Client: The site features a phenylalanine on a target helix, touched by both CDR1 and CDR3 of my nanobody. The target is a polymerase nucleotidyl transferase domain-containing protein, possibly just one domain.

Target sequence: MYDNTELKILEQIYLKPGIHKRELSKQLKLGMPSIDYALKKIESLLKKQKSGNQIRYSLDYSKDALTPLLYNVEYLRLSKLPAKIKLSIKDFLKELKEKPIIVVIFGSYARGNYTKSSDIDILLVYQKVENEKQIENTAKKISMRTGTKINPVYLDYPVFKDSFHDPTKIFFKNLKKDKIILIGIDWWRQLKDEET

Starting nanobody: QVQLQESGGGLVQAGGSLRLSCAASGRGDYPIGMGWYRQAPGKERELVATINRYGGTNYADSVRGRFTIARDNAKNTVYLQMNSLNPEDTAVYYCNAIALRMRSLDDTQYWGQGTQVTVSS

This is the structural model for those sequences.
């Protein structure tokens, strides 16, 4: 079981793969002994890479124990969004008749640089998309009801998987950098593990 | 499909300024980038400026420092501010959008009808 400091370190490593101890200390406003102690407790979930005189940390995505921990991280990140935005996302997902297997918030709300005029960008991955019109109509209806535009991007899982590993797909490069995963962390973890 | 509506072209004296606008509308595709191209008489269409959905910009060398591309997400509109215009900037200016098709995630390009910019000496 991990305490709040260890979870905050996991979050930073998750968001900034390859981060140094000094940057962790700066971001979390903690001394190096506290950083070292917490890193020791979570080291089985991490990969280390020496770069000159420094150690860079990333997550070991082969560890299935990351799944519940990353759900906790993503829940906390979602909780920091404005209540209106969280409600819009909740209502949108609730009113979809077919349920996606992966749901990812991306764009400005995932980056944290949103404004009052920002759209909600949301990725929906299905085993197979059966009713595109229902997705589009639901997005339009919720957008009109709430006053905040929802931009759904939807696709089948085989296309998602192939694109996830294709370095020429700029959309996926940006998605991997700035996202909040609401559903499908097991799928995401497996795809990340396959990259190494 | 995405539809593009250009405006703001016209006649201007050398050294002057113009602002072009391109409003994007339509559904079914996810716009990932927009830009401006131009075609002068007797020349090939050339890139002027692009802006991606995240605000990253790219400019042709011939316009760098004089032209600025910007996006207004609320209006779904891209602007090209053209300063210090010279007669060599005379061309038809075309709005371009690159969009992600749903399901396939292939890139698709859309073009506006063009707007004339004429710079008199």
């Amino acid at each position: 079981m991990y305490d709040n400091t260890e979870l905050k370190i996991l979050e930073q490593i998750y968001l900034k793969p390859g981060i140094h101890k000094r940057e962790l200390s700066k971001q979390l406003k903690l001394g190096m002994p506290s950083i070292d102690y917490a890193l020791k407790k979570i080291e089985s979930l991490l990969k280390k890479q020496k770069s000159g005189n420094q150690i860079r940390y990333s997550l070991d995505y082969s560890k299935d124990a990351l799944t519940p921990l990353l759900y906790n991280v993503e829940y906390l990140r979602l909780s920091k969004l404005p209540a209106k935005i969280k409600l819009s996302i909740k209502d949108f997902l609730k009113e979809l008749k077919e349920k996606p297997i992966i749901v990812v918030i991306f764009g400005s709300y995932a980056r944290g640089n949103y404004t009052k005029s920002s759209d909600i960008d949301i990725l929906l991955v299905y085993q197979k998309v059966e009713n595109e019109k229902q997705i589009e109509n639901t997005a339009k209806k919720i957008s009109m009801r709430t006053g905040t535009k929802i931009n759904p991007v939807y696709l089948d899982y085989p296309v998602f998987k192939d694109s996830f590993h294709d370095p020429t797909k700029i959309f996926f490069k940006n998605l991997k950098k700035d996202k909040i995963i609401l559903i499908g962390i097991d799928w995401w973890r497996q795809l990340k593990d396959e990259e190494t | 499909q995405v539809q593009l509506q250009e405006s703001g072209g016209g006649l201007v004296q050398a050294g002057g300024s113009l602002r072009l606008s391109c409003a994007a509308s339509g559904r079914g595709d996810y716009p990932i980038g927009m830009g401006w191209y131009r075609q002068a008489p007797g020349k090939e269409r050339e890139l002027v400026a692009t802006i991606n959905r995240y605000g990253g910009t790219n400019y042709a060398d011939s316009v760098r420092g004089r032209f600025t591309i910007a996006r207004d997400n609320a209006k779904n509109t891209v602007y090209l501010q053209m300063n210090s215009l010279n007669p060599e900037d005379t061309a038809v200016y075309y709005c371009n959008a690159i969009a992600l098709r749903m399901r396939s995630l292939d890139d698709t390009q859309y073009w506006g009808q063009g707007t004339q910019v004429t710079v008199s000496s």

Consultant: That is the target's F171, numbering each chain sequentially rather than by an antibody scheme. All structures and binding changes here are computed from a model of each variant's interface, not measured. Each variant is compared with the template, the best design so far.

Client: What does D to E at position 107 do?

Consultant: The binder's D107, in CDR3, has no steady target contact. Predicted affinity increases, and this variant becomes the template. E107 has no lasting partner either, so contacts do not explain the gain.

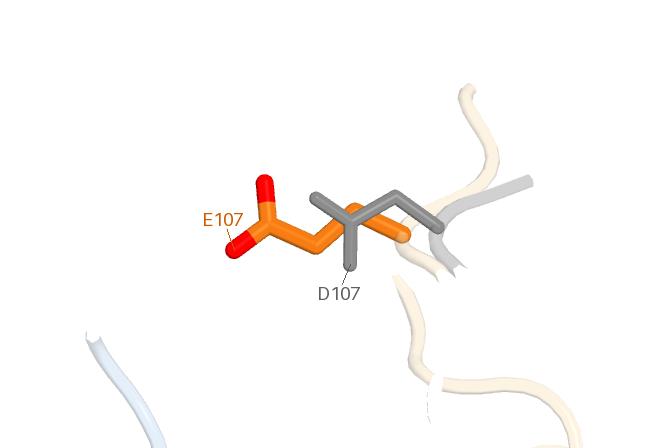
D to E at position 107, with no target residue close enough to draw; close-ups show old side chains gray, new ones orange and target residues blue. The close-ups each come from a single predicted structure, whose polar contacts are dashed; only those that persist from model to model count as bonds in the text.

Client: And Y to D at position 54?

Consultant: Y54, in CDR2, rests against the target's R111. The substitution is predicted to be tolerated, with no real gain, so the template stays. D54 forms a salt bridge with R111, which may compensate for the lost ring.

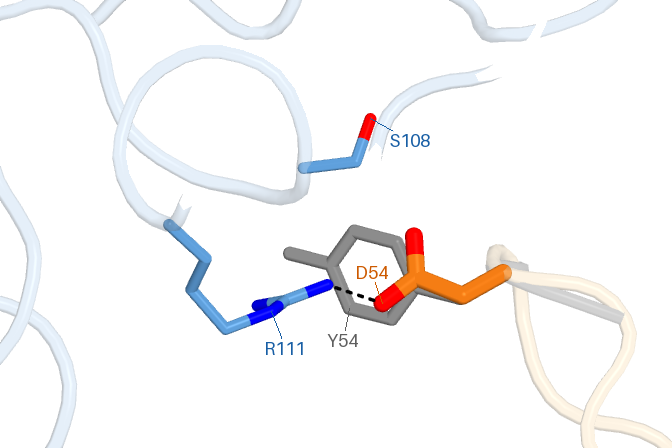
Y to D at position 54 near target S108 and R111, with the old binder overlaid on the new pose.

Client: What about L to R at position 100?

Consultant: L100, in CDR3, lies against the target's F171. Predicted affinity decreases sharply, and no reliable binding pose emerges. A long, charged side chain probably suits this hydrophobic contact poorly.

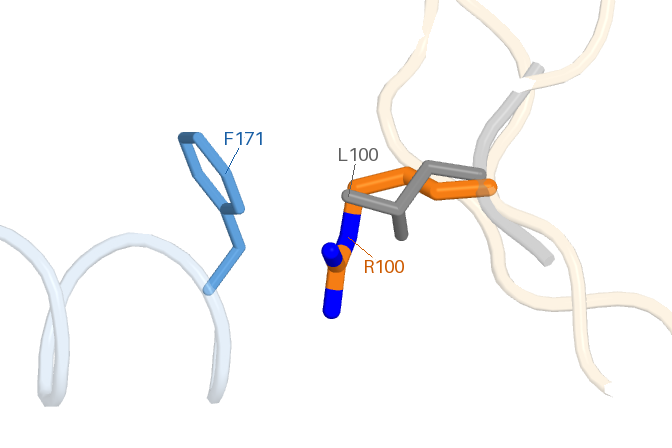
L to R at position 100, beside target F171.

Client: R to G at position 103?

Consultant: R103, in CDR3, touches the target's V129, E132 and Y154, forms salt bridges with E132 and D156, and hydrogen-bonds to Y154 backbone to backbone. The predicted effect is strongly negative, leaving the pose uncertain. Glycine removes all side-chain packing and may loosen the backbone pairing.

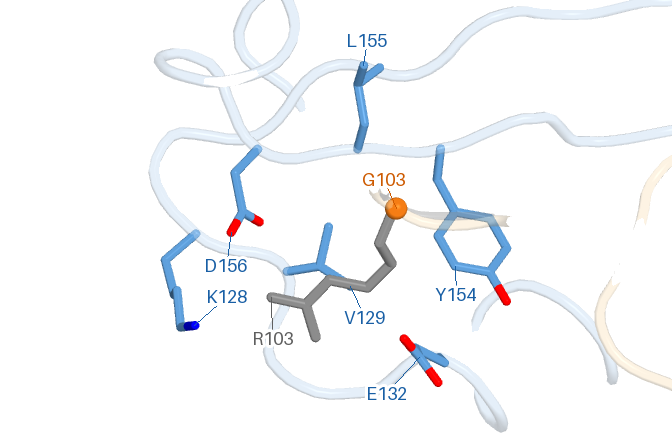
R to G at position 103, near target V129, E132, Y154 and D156.

Client: How does M to F at position 102 fare?

Consultant: M102, in CDR3, sits against V153 and Y154 on a target strand. This variant is predicted to bind far more weakly and has no dependable pose. A rigid ring may not fit where flexible methionine does.

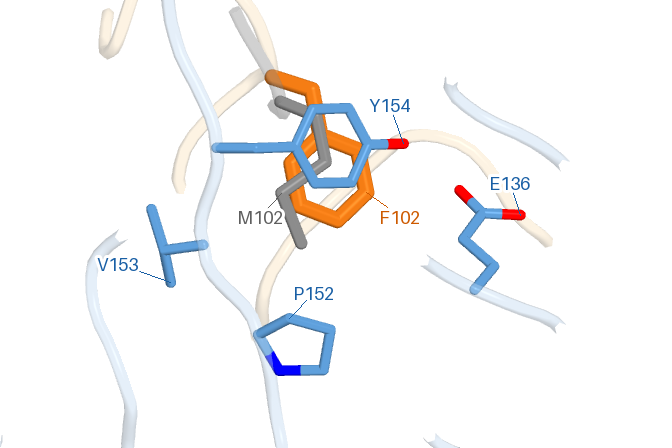
M to F at position 102, beside target V153 and Y154.

Client: Suppose Y to D at position 54 accompanies M to F at position 102.

Consultant: The old residues meet the target's R111 and its V153–Y154 stretch, respectively. The pair is predicted to be very damaging, with no settled pose. F102 does comparable harm alone, and D54 fails to rescue it.

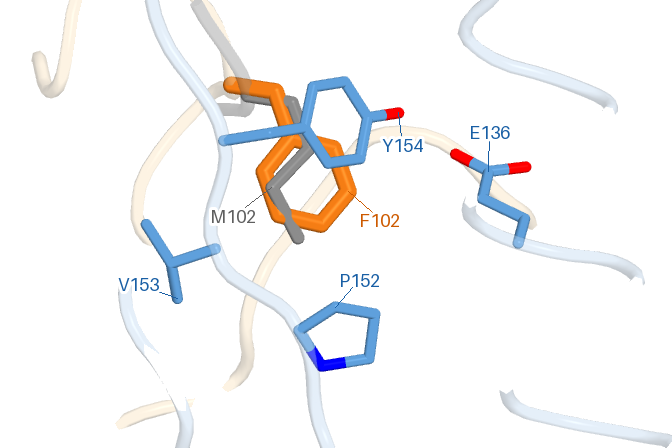
M to F at position 102 in the paired variant, near target V153 and Y154.

Client: What happens with Y to L at position 30?

Consultant: Y30, in CDR1, contacts the target's F106, D121, N151, V153 and F171, and hydrogen-bonds to D121. Predicted affinity decreases. L30 retains only V153 and F171, suggesting that leucine cannot span this patch as an aromatic ring does.

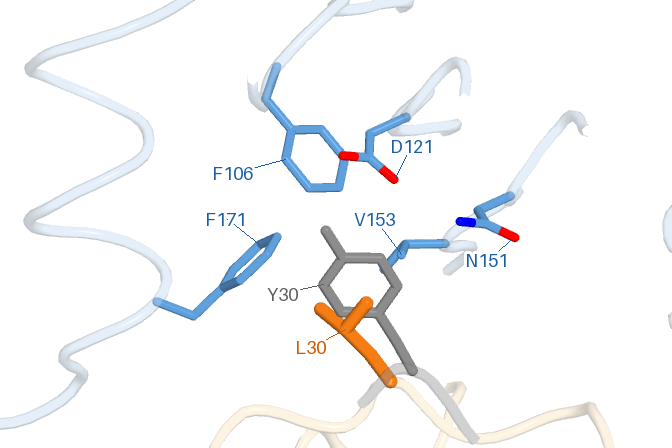
Y to L at position 30, among target F106, D121, N151, V153 and F171.

Client: And R to V at position 27?

Consultant: R27, in CDR1, makes a salt bridge with the target's E136. The predicted effect is negative, and the pose becomes uncertain. Short, uncharged valine cannot replace that pairing, which may explain the loss.

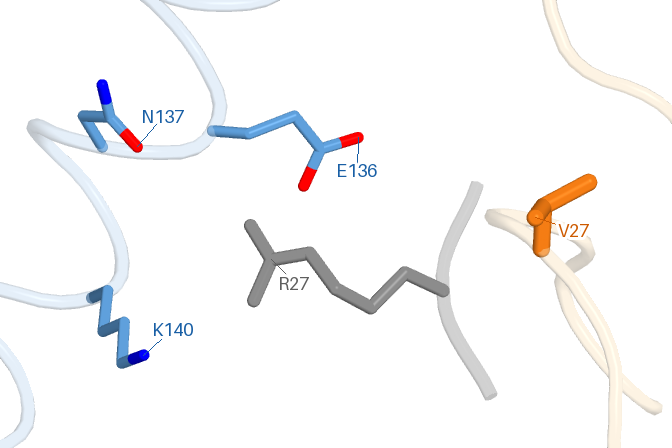
R to V at position 27, near target E136, N137 and K140.

Client: Y to R at position 30?

Consultant: That replaces the ring touching the target's F106, V153 and F171, and its hydrogen bond to D121. Predicted affinity decreases steeply, with no trustworthy pose. Despite the nearby acidic D121, this largely hydrophobic patch seems unsuited to a charge.

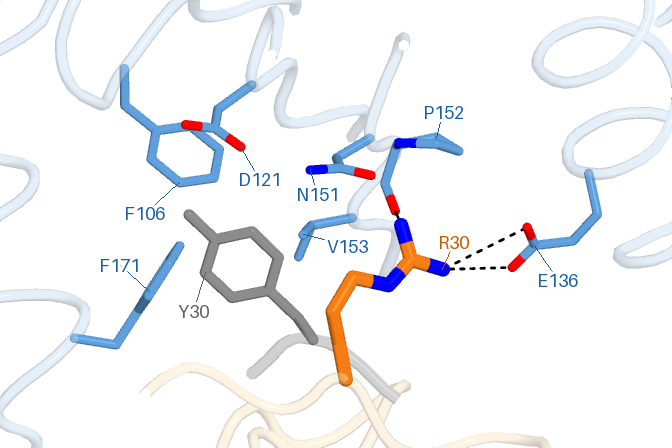
Y to R at position 30, near target F106, D121, V153 and F171.

Client: What about Y to E at position 54 with R to D at position 103?

Consultant: Y54 leans on the target's R111, while R103 pairs with its E132 and D156. The combination is predicted to be severely damaging and lacks a credible pose. D103 could repel those acidic residues, but neither substitution appears alone, so the cause is uncertain.

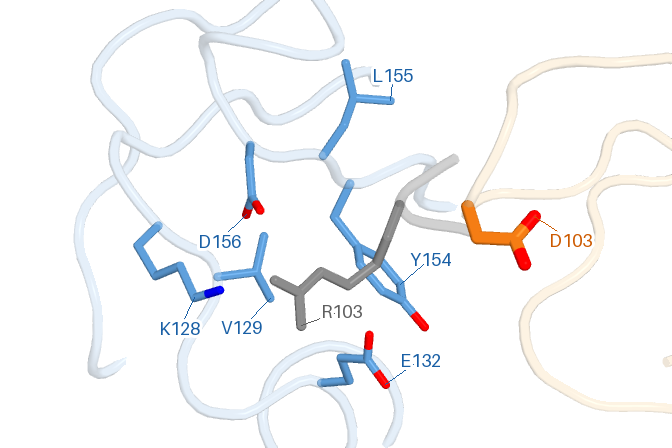
R to D at position 103, near target E132, Y154 and D156.

Client: Y to H at position 30 with R to G at position 103?

Consultant: Y30 covers the target patch around F171, and R103 the one around Y154. This variant is predicted to bind much more weakly, again without a clear pose. G103 alone causes a large loss, so histidine's effect cannot be separated out.

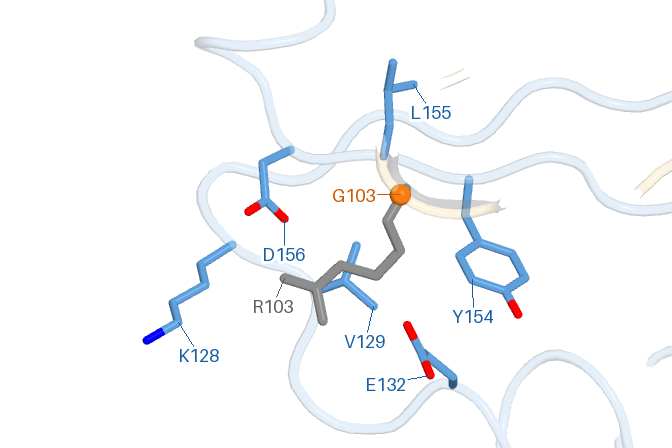
R to G at position 103 in the paired variant, near target E132, Y154 and D156.

Client: How about L to A at position 105?

Consultant: In the template, L105 of CDR3 touches the target's V153, L155, F171 and F172. The substitution is predicted to be advantageous and is carried forward with E107. A105 keeps the F172 contact, and its backbone hydrogen-bonds to the target's K169. The binder's I32 gains packing against I170, while E107 now meets K169 and hydrogen-bonds to the I170 backbone. A smaller side chain plausibly lets the loop settle closer.

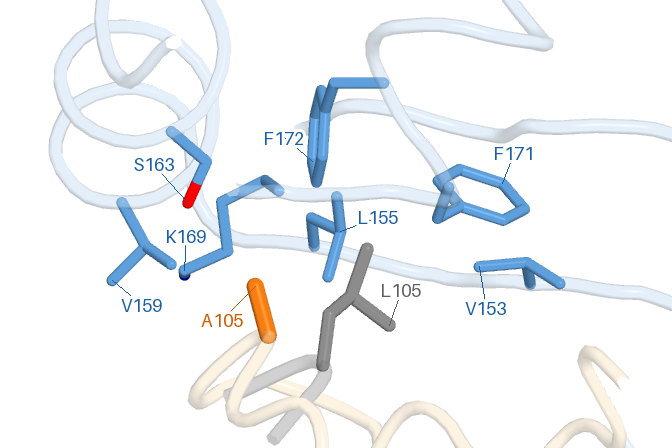
L to A at position 105, near target V153, L155, K169, F171 and F172.

Client: I to R at position 98?

Consultant: I98, in CDR3, only grazes the target's I170. Predicted affinity decreases. R98 makes fuller contact with I170, but placing a charge against a hydrophobic side chain may cost more than the packing returns.

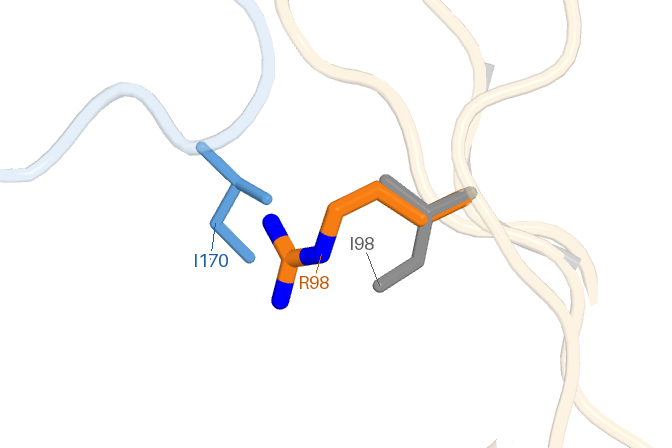
I to R at position 98, beside target I170.

Client: What does L to W at position 100 do?

Consultant: L100 still rests on the target's F171. The predicted effect is heavily negative, and no convincing pose remains. Tryptophan is hydrophobic but bulky; taken with arginine's result, this suggests limited room.

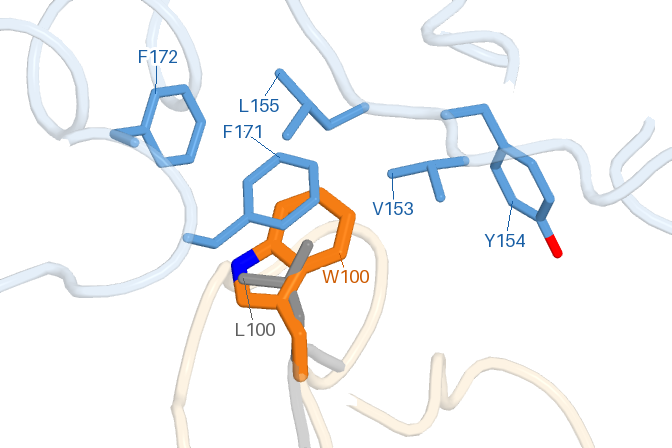
L to W at position 100, near target V153, F171 and F172.

Client: And R to I at position 103?

Consultant: R103 holds its salt bridges to the target's E132 and D156, along with packing and the Y154 backbone bond. Predicted affinity is essentially unchanged, so the template stands. I103 loses the salt bridges but keeps the backbone bond and packing against V129 and Y154. Given glycine's result, these retained contacts seem more important than the charge.

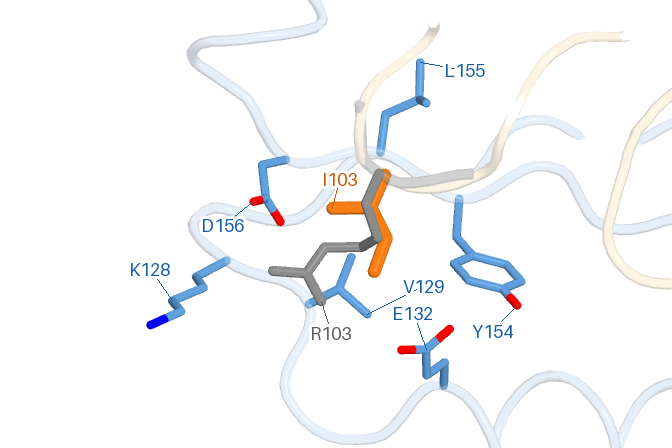
R to I at position 103, near target V129, E132, Y154 and D156.

Client: What about Y to D at position 54 on this template?

Consultant: Y54 now touches the target's G107 and R111. The predicted effect is neutral, and tyrosine stays. D54 contacts R111 and forms a salt bridge with it, but also lies near the target's D178, so attraction and repulsion may cancel.

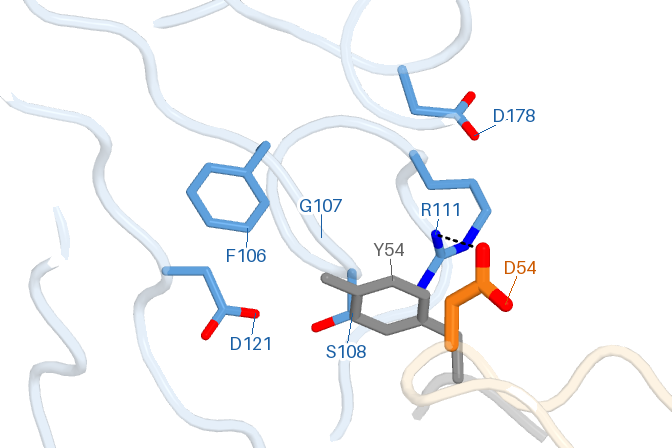
Y to D at position 54, near target G107, R111 and D178.

Client: Y to F at position 30 with I to F at position 32?

Consultant: Y30 touches the target's F106, D121, V153 and F171 and hydrogen-bonds to D121; I32, also in CDR1, meets I170 and F171. The variant is predicted to bind more tightly and becomes the template. F30 gives up D121, keeps the hydrophobic contacts and adds N151, while F32 keeps isoleucine's partners. The binder's Y54 gains contact with D178 and a backbone hydrogen bond to N113. The rings may cover the surface around F171 better, though neither substitution can be credited alone.

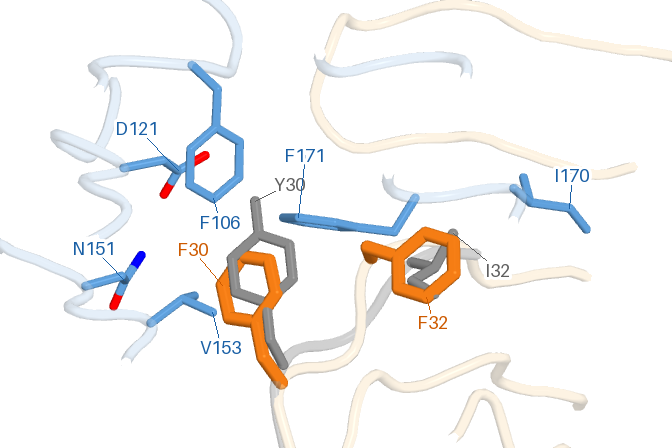
Y to F at position 30 and I to F at position 32, near target F106, V153, I170 and F171.

Client: F to Q at position 32 with R to M at position 103?

Consultant: F32 lies against the target's I170 and F171; R103 engages V129, E132, Y154 and D156. Predicted affinity decreases greatly. Q32 loses I170, and M103 keeps much of the packing but loses the salt bridges and the Y154 backbone bond. The binder's Y54 trades N113, N174 and D178 for a hydrogen bond to D121. Poorer hydrophobic cover and lost backbone pairing could both contribute.

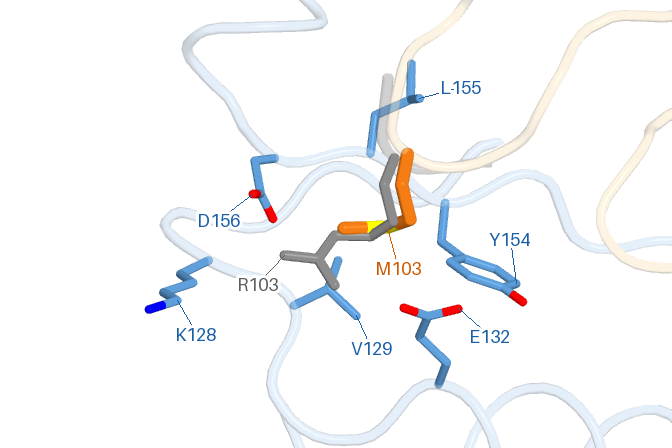
R to M at position 103, near target V129, E132, Y154 and D156.

Client: Which design comes out best?

Consultant: The one carrying F30, F32, A105 and E107, predicted to bind far more tightly than the start, with a confidently modelled interface.

Final sequence: QVQLQESGGGLVQAGGSLRLSCAASGRGDFPFGMGWYRQAPGKERELVATINRYGGTNYADSVRGRFTIARDNAKNTVYLQMNSLNPEDTAVYYCNAIALRMRSADETQYWGQGTQVTVSS

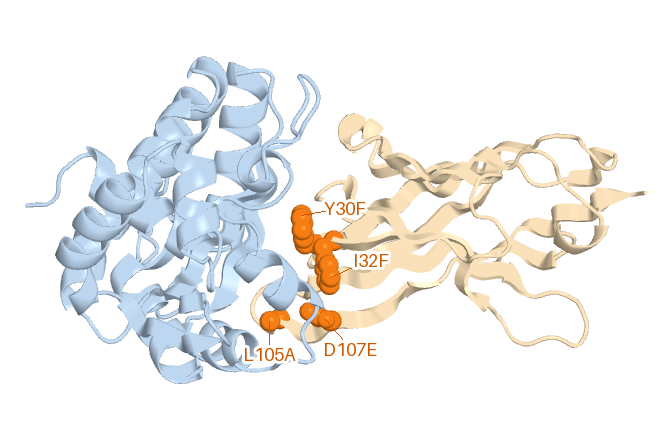
The whole final complex, with the target pale blue, the binder pale orange and side chains that differ from the start as orange spheres.

Client: So what does this target want from a binder?

Consultant: The predictions favor hydrophobic cover around the target's F171: phenylalanines at binder positions 30 and 32, supported as a pair, and leucine at 100. Along the target's V153–Y154 strand, they favor methionine at 102 and a residue at 103 that preserves packing and backbone pairing, such as arginine or isoleucine. A small alanine at 105 and glutamate at 107 suit the target's K169–F172 stretch.

At the edges, the modelled interfaces favor keeping the binder's R27, which initially pairs with E136. Its R53 pairs with D119 and D121 but is never varied, and position 54 accepts tyrosine or aspartate beside R111. The predictions argue against arginine at 30, 98 or 100, leucine at 30, valine at 27, bulky rings at 100 or 102, and glycine at 103.